# Mutating a nanobody against a Pseudomonas chlororaphis fimbrial protein

The nanobody covers a patch of a Pseudomonas chlororaphis fimbrial protein where strands bearing threonine and valine meet largely polar loops. All structures and binding effects described here are computed, and none has been measured.

Target sequence: MLGFSFPYLGGDKYYGLDHTFELIKLGDVAGGSFRFPDFSVMTSPDSMMGGFYDQKLNTFTFPTVNVAVSSCHVMGNNVLVKMGRVEAGSFRGQGSVSQDKDFSIDLQCNSGARINLTLDNSRQVNGYPGTIKLTSSGQSATGIGIQVLNASTGNRTPMPLGQPQMIGWAGNGSNSIKLAARYIQVANQVSGGKADGTLTFVLSYQ

Starting nanobody: DVQLQESGGGLVQAGGSLRLSCAASGSIFSIIMIGWWRQAPGKEREFVARILGGINIALADSVKGRFTISIDSAENTLALQMNRLKPEDTAVYYCFAVLNRQYWGQGTQVTVSS

Modelled complex:
């Protein structure tokens, strides 16, 4: 039986999908080619917690199997973006934005992999792509959200929320997903206050 | 493709409980996000609850402490247990799932009478 789980902690950390086969050590079996009777590996993702789902995650097709284990690890503790101070009076109406603040999700990969990024949409601001609500408190600013942008090219476009986005091939070794964050005015009036937000994400293999 | 079908909606008195279910069909590998949104008449669709990455649960502030989201992995169903229901919980409740794209159910009506 093959099973795995990956904890997903509030947009801060995750690690890539790793498959662990229990290979009974009979001497020569390690990463590389080996022969088993053909079988499909059926697993449930962590999101389906509990018993087995009839969900195929990986397939080993015997008699010829090359075991490829692709994994990427997010480097560092939390991905912290310091937005700086922005004056409420600098906003000029709905859709008005603050200056971009670049950041990245840095990965260490043990082999090349095709990776998707999915940003949580549970706090989305409707009508404003890539935009999340601020953390609520009695001292929170109002009328603005935090917009996340794809900064991998010169064109900076909002990152869709709740949709897997292919970020391309992540090569062996160090990789970075280039992003940017900014405030965006989402209501007619802006009031000052704390303007913090948390965005949870998932990296998944393709 | 994934097809989602909600059930369990209905009429309930304020303070009562209701359990919604969402049956998923087809092959669902690596569910990235699965959950519930709702839409009251004349209002935008709003977030209720979701499970992200298998273990990360988020609930809307308005339902924290009253609603519980869970998965029955053997039946491949998502559940929303709604306790201490209020008239403002009246809405059409939509199941959603994210795999390679977003998938939505057709919705189930929940009506809470005062």
């Amino acid at each position: 039986m093959l099973g795995f789980s990956f904890p997903y902690l509030g947009g801060d950390k995750y690690y890539g999908l790793d498959h662990t086969f229990e290979l009974i050590k009979l001497g020569d079996v390690a990463g590389g080619s080996f022969r088993f009777p053909d079988f499909s590996v059926m697993t449930s993702p962590d999101s389906m917690m509990g018993g087995f789902y009839d969900q195929k995650l990986n397939t080993f097709t015997f008699p010829t199997v090359n075991v490829a284990v692709s994994s990427c690890h997010v480097m560092g503790n939390n991905v912290l973006v310091k937005m700086g101070r922005v004056e409420a009076g600098s906003f000029r109406g709905q859709g008005s934005v603050s200056q971009d603040k670049d950041f990245s999700i840095d990965l260490q990969c043990n082999s090349g992999a095709r990776i998707n990024l999915t940003l949580d949409n549970s706090r989305q601001v409707n009508g404003y792509p890539g935009t999340i609500k601020l953390t609520s408190s009695g001292q929170s600013a109002t009328g603005i959200g935090i917009q996340v942008l794809n900064a991998s090219t010169g064109n900076r476009t909002p990152m869709p929320l709740g949709q897997p986005q292919m970020i391309g091939w992540a090569g062996n070794g160090s990789n970075s997903i280039k992003l940017a964050a900014r405030y965006i005015q989402v209501a007619n009036q802006v009031s000052g206050g704390k303007a913090d937000g948390t965005l949870t994400f998932v990296l998944s293999y393709q | 493709d994934v097809q989602l079908q909600e059930s369990g909606g209905g009429l309930v008195q304020a303070g009562g409980s209701l359990r919604l279910s969402c049956a998923a069909s087809g092959s669902i590998f690596s569910i990235i996000m699965i959950g519930w949104w709702r839409q009251a008449p004349g209002k935008e669709r709003e977030f209720v609850a979701r499970i992200l990455g298998g273990i990360n649960i988020a609930l809307a502030d308005s339902v924290k402490g009253r609603f519980t989201i869970s998965i029955d992995s053997a039946e491949n169903t998502l559940a929303l247990q709604m306790n201490r229901l209020k008239p403002e919980d009246t809405a059409v409740y939509y199941c959603f799932a994210v795999l390679n794209r977003q998938y939505w159910g057709q919705g189930t009506q929940v009506t809470v009478s005062s």

Numbering runs sequentially along each chain, without an antibody scheme.

On the strands, binder I32 packs against target T118 and V202, while binder L52 rests on V202 and nearby T200. Binder R50 forms a salt bridge with target D120. In the framework, W37 and F47 cover target N121, S122 and Q124, and E44 and the R45 backbone hydrogen-bond to target N126. From CDR3, V98 and Q102 meet the target's G162–P164 loop.

All mutations are in the binder. Each mutant is built on and compared with the template, the best design so far.

## R50Y and L52G

The calculation strongly disfavors R50Y with L52G, and finds no reliable binding pose. In CDR2, tyrosine cannot supply the charge that pairs with target D120, and glycine has no side chain to cover T200 and V202. Either loss could be responsible.

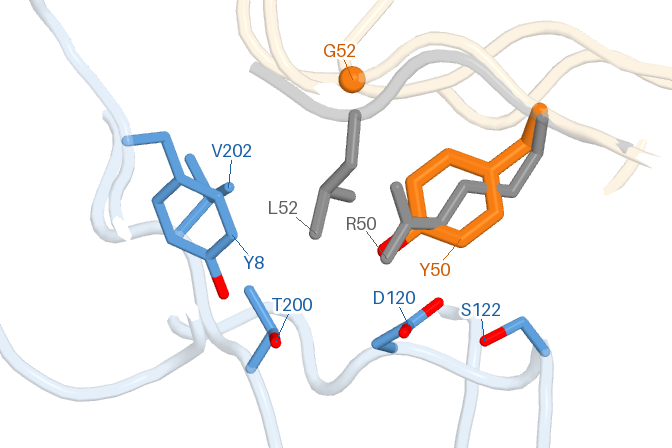
R50Y and L52G laid onto the template's pose near target D120, T200 and V202, with old side chains gray, new ones orange and target residues blue. The close-ups each come from a single predicted structure, whose polar contacts are dashed; the text counts only contacts that most of the models share.

## G53F and R101K

G53F with R101K is predicted to be deleterious. The new CDR2 ring packs on target V202, which glycine only grazed, while CDR3 position 101 stays marginal to P164. The pose shifts and binder I32 loses its packing on T118, so the added bulk may displace a useful contact.

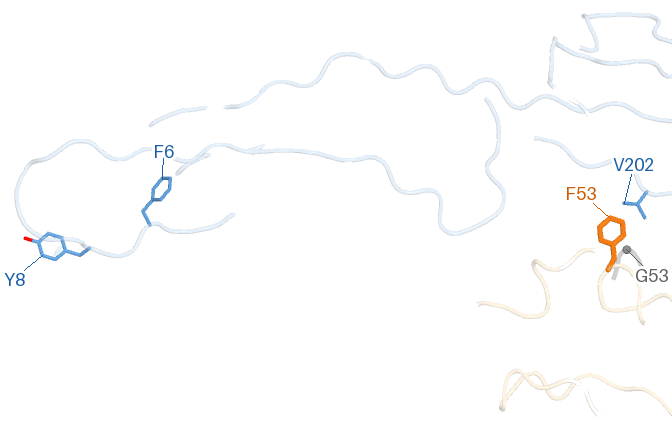
G53F beside target F6, Y8 and V202.

## G53F and N100Q

Pairing G53F with N100Q is predicted to be severely damaging. No dependable pose emerges. In the template, G53 and CDR3 residue N100 only brush target V202 and P164, respectively. Phenylalanine is common to both disfavored pairs, which casts suspicion on it without isolating it.

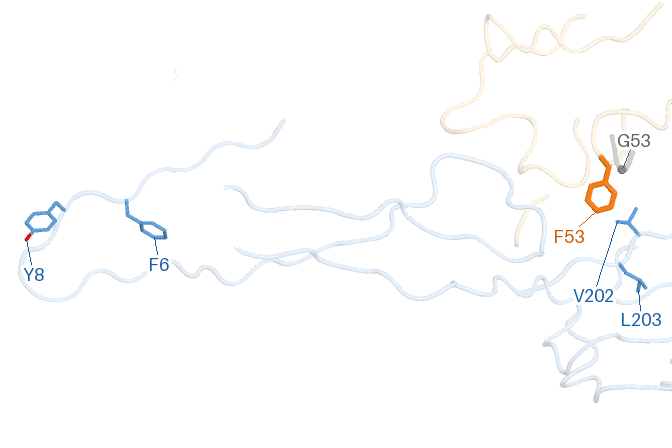
G53F with target F6, Y8, V202 and L203.

## I28V and G54R

I28V with G54R is predicted to be neutral, and neither is kept. The pose moves, but neither CDR1 position 28 nor CDR2 position 54 makes steady target contact before or after. That may be why even arginine is accommodated.

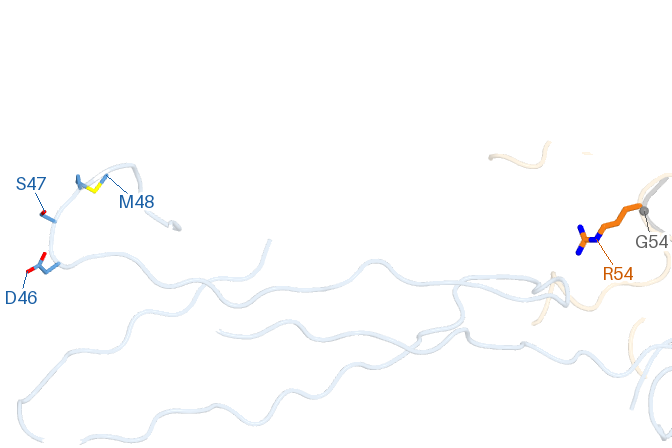
G54R shown with target D46, S47 and M48.

## F29G and R50A

F29G with R50A is strongly disfavored by the calculation, which cannot place the binder with confidence. F29 in CDR1 has no stable target contact to lose, whereas alanine removes the charge facing target D120. The salt bridge is the likelier cause, though glycine could also loosen CDR1.

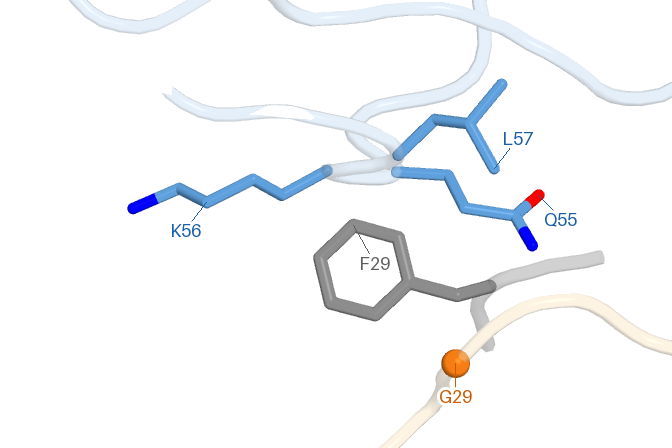
F29G overlaid on the template's pose, with target Q55, K56 and L57.

## F29S and V98I

F29S with V98I is predicted to be tolerated, without gain, so the template stands. Despite a shifted pose, position 29 remains uninvolved, and isoleucine packs on target G162 and P164 as valine does. Both side chains branch at the beta carbon, which may preserve the fit.

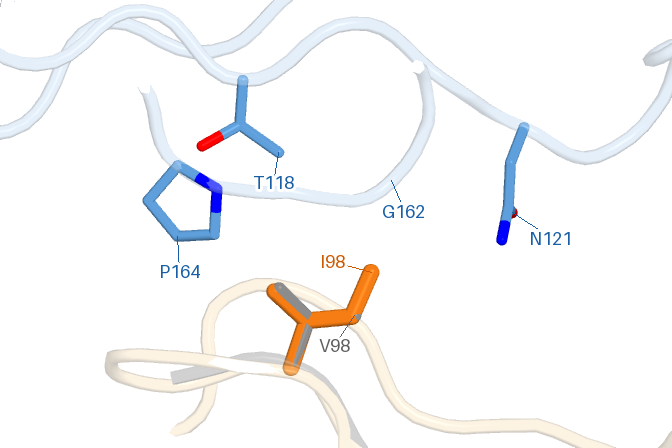
V98I near target T118, N121, G162 and P164.

## I31F and N56D

I31F with N56D is predicted to be beneficial, and this mutant becomes the template. CDR1 position 31 makes no steady target contact with either side chain. In CDR2, D56 skims target T200, which asparagine does not reach, and the pose shifts. These contacts do not explain the gain or assign it to either mutation.

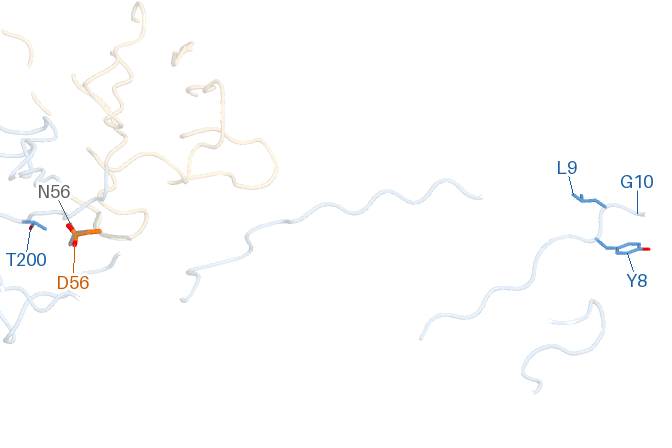
N56D with target Y8, L9, G10 and T200.

## R50Q

R50Q alone is predicted to be highly deleterious, leaving no credible pose. Glutamine can hydrogen-bond, but it is shorter than arginine and uncharged, so it cannot form the salt bridge to target D120. This single mutation isolates R50 and suggests that the charge pair anchors the complex, consistent with the tyrosine and alanine mutants.

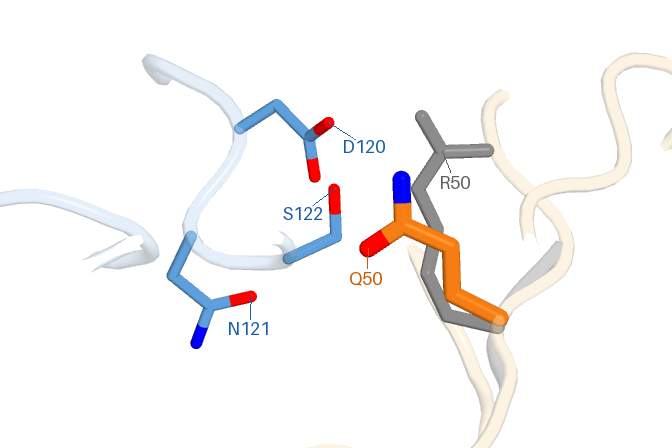
R50Q superimposed on the template's pose beside target D120, N121 and S122.

## L52M and R101S

The calculation favors L52M with R101S, and both carry forward. In the template, L52 packs on target D120, T200 and V202. Methionine keeps these and adds T118 and F201, while position 101 still only grazes P164. Binder R45 loses its backbone hydrogen bond to N126. The longer, flexible side chain plausibly fits the strands better, although R101S may contribute.

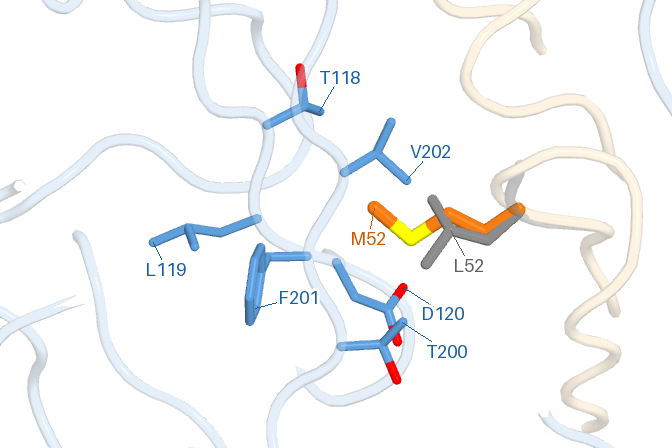
L52M among target T118, D120, T200, F201 and V202, with the old binder laid onto the new pose.

## M33Y

M33Y is predicted to be very damaging and is discarded. In CDR1, M33 lightly touches target L119, D120, N121 and G162. Tyrosine instead packs on N121 and hydrogen-bonds to it. The new bond does not account for the outcome; a rigid ring may be too bulky so close to the D120 salt bridge.

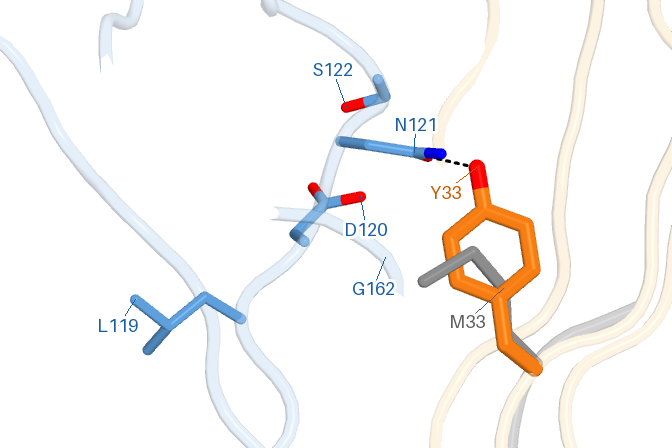
M33Y beside target L119, D120, N121, S122 and G162.

## M52L and V98L

M52L with V98L is heavily disfavored by the calculation. Restoring leucine at 52 gives up target T118 and F201. L98 packs on G162 as well as P164, where this template's valine packs only on P164, but binder Q102 loses its packing on Q163. Reduced strand coverage and a disturbed CDR3 could both contribute.

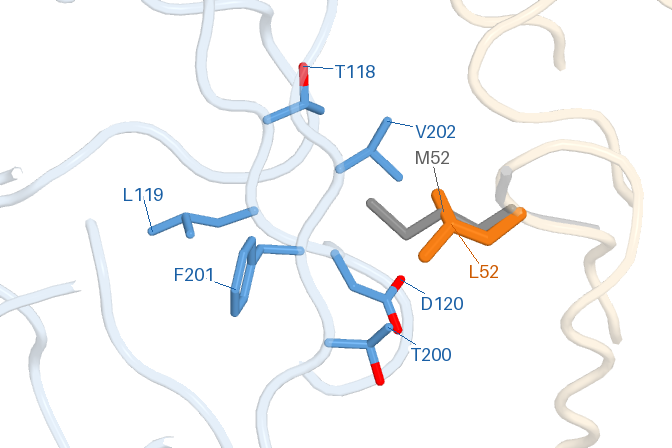
M52L with target T118, D120, T200, F201 and V202.

## I32H

I32H is predicted to be deleterious, so isoleucine stays. This CDR1 side chain spans target T118 and V202, whereas histidine retains only V202. A flat, polar ring probably suits the methyl groups of these residues less well than a branched aliphatic chain.

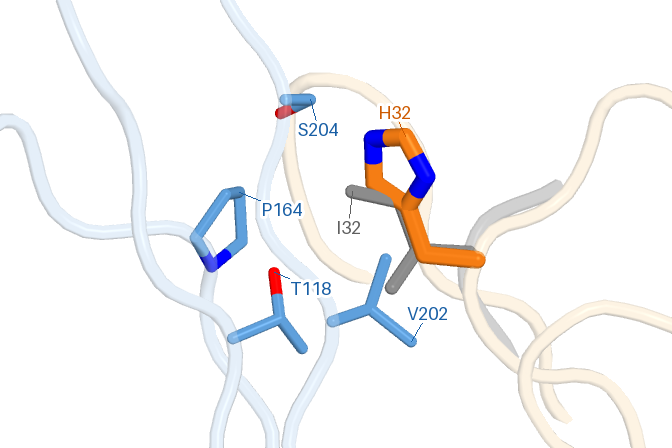
I32H near target T118, P164, V202 and S204.

## G54Q and V98G

G54Q with V98G is predicted to be markedly damaging. Position 54 still makes no steady contact, while glycine at 98 trades packing on target P164 for faint contact with that loop. The pose shifts: binder I32 gains P164 and M33 packs on D120 and G162, but Q102 loses its hydrogen bond to the G162 backbone. Removing valine seems the likelier cause.

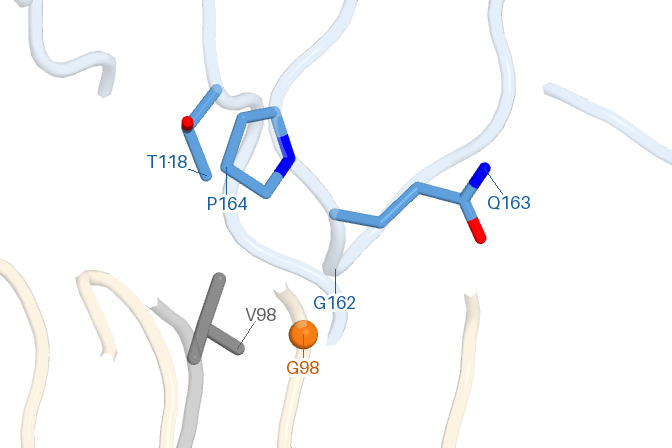
V98G with target T118, G162, Q163 and P164.

## G54N and V98M

The calculation strongly disfavors G54N with V98M and yields no trustworthy pose. G54 has no steady target contact, while V98 rests on target P164. Since position 54 accommodated arginine earlier, a poor fit of the long, unbranched methionine is plausible but unproven.

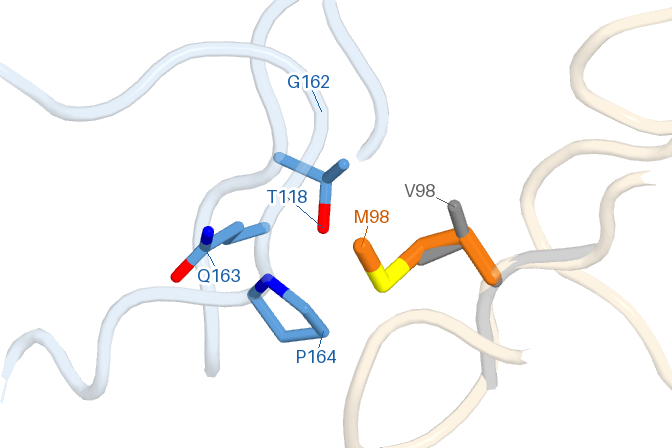
V98M placed on the template's pose near target T118, G162, Q163 and P164.

## I32V and V98A

I32V with V98A is predicted to be deleterious. Both smaller side chains keep their partners, target T118 and V202 for position 32 and P164 for position 98. The contacts therefore offer no explanation, though less nonpolar surface may be buried.

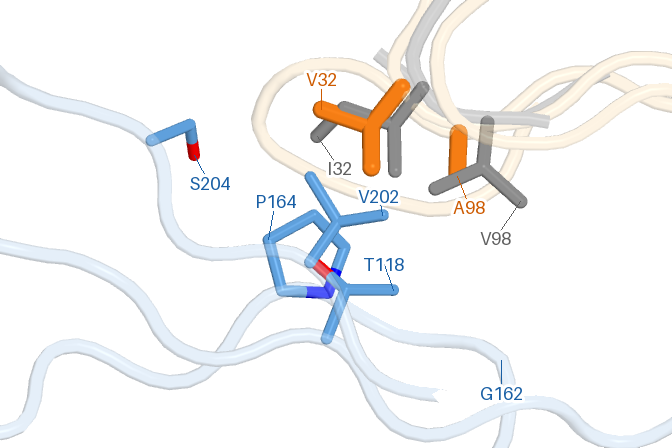
I32V and V98A with target T118, G162, P164, V202 and S204.

## M33I

M33I is predicted to be advantageous and becomes the template. Like methionine, isoleucine only lightly touches target D120, N121 and G162, and it brushes T118 in place of L119. So small a contact change hardly explains the gain. A compact, branched side chain may fit this space more easily than methionine or tyrosine.

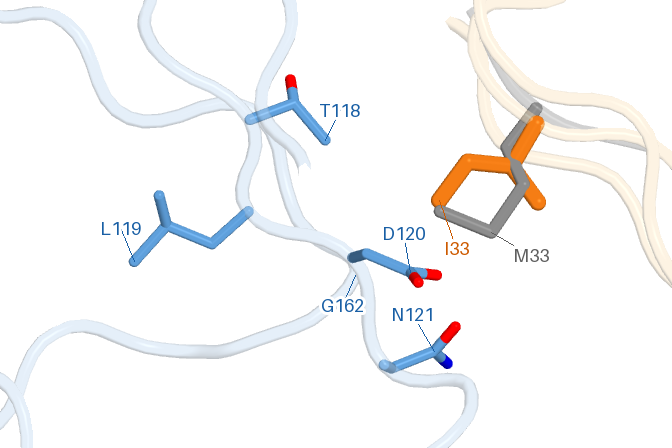
M33I beside target T118, L119, D120, N121 and G162.

## The resulting design

The best design overall carries I31F, M33I, L52M, N56D and R101S. The calculation favors it strongly over the start and models its interface with confidence.

Final nanobody: DVQLQESGGGLVQAGGSLRLSCAASGSIFSFIIIGWWRQAPGKEREFVARIMGGIDIALADSVKGRFTISIDSAENTLALQMNRLKPEDTAVYYCFAVLNSQYWGQGTQVTVSS

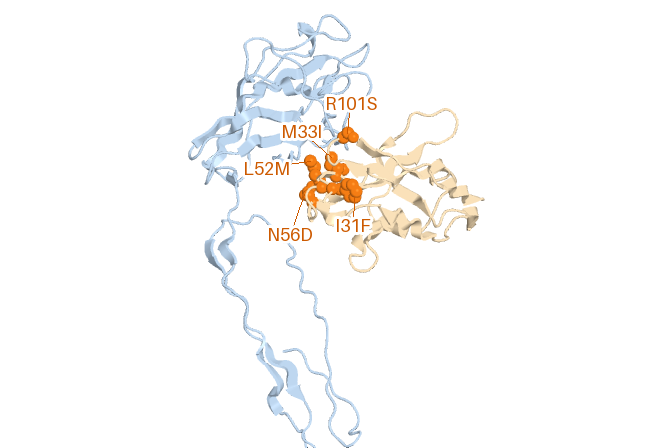
The whole final complex, with the target pale blue, the binder pale orange and side chains that differ from the start as orange spheres.

## What this target wants from a binder

The predictions favor arginine at binder position 50, opposite target D120, with nonpolar packing around it. Isoleucine at 32 spans target T118 and V202, and compact isoleucine is preferred at 33. Methionine at 52 covers T118, D120 and T200–V202, although it is never tested alone.

At the target's G162–P164 loop, the predictions point to valine or isoleucine at binder position 98, again from paired mutations, alongside the Q102 hydrogen bond to the G162 backbone. Binder W37, F47 and F96 pack around target N121, S122 and Q124, and E44 hydrogen-bonds to N126, but none of these is varied.

The clearest changes to avoid are replacing R50, histidine at 32 and tyrosine at 33. Phenylalanine at 53, and smaller side chains, leucine or methionine at 98, appear only in disfavored pairs. An added contact is not enough to earn a better prediction, particularly when an established one is lost.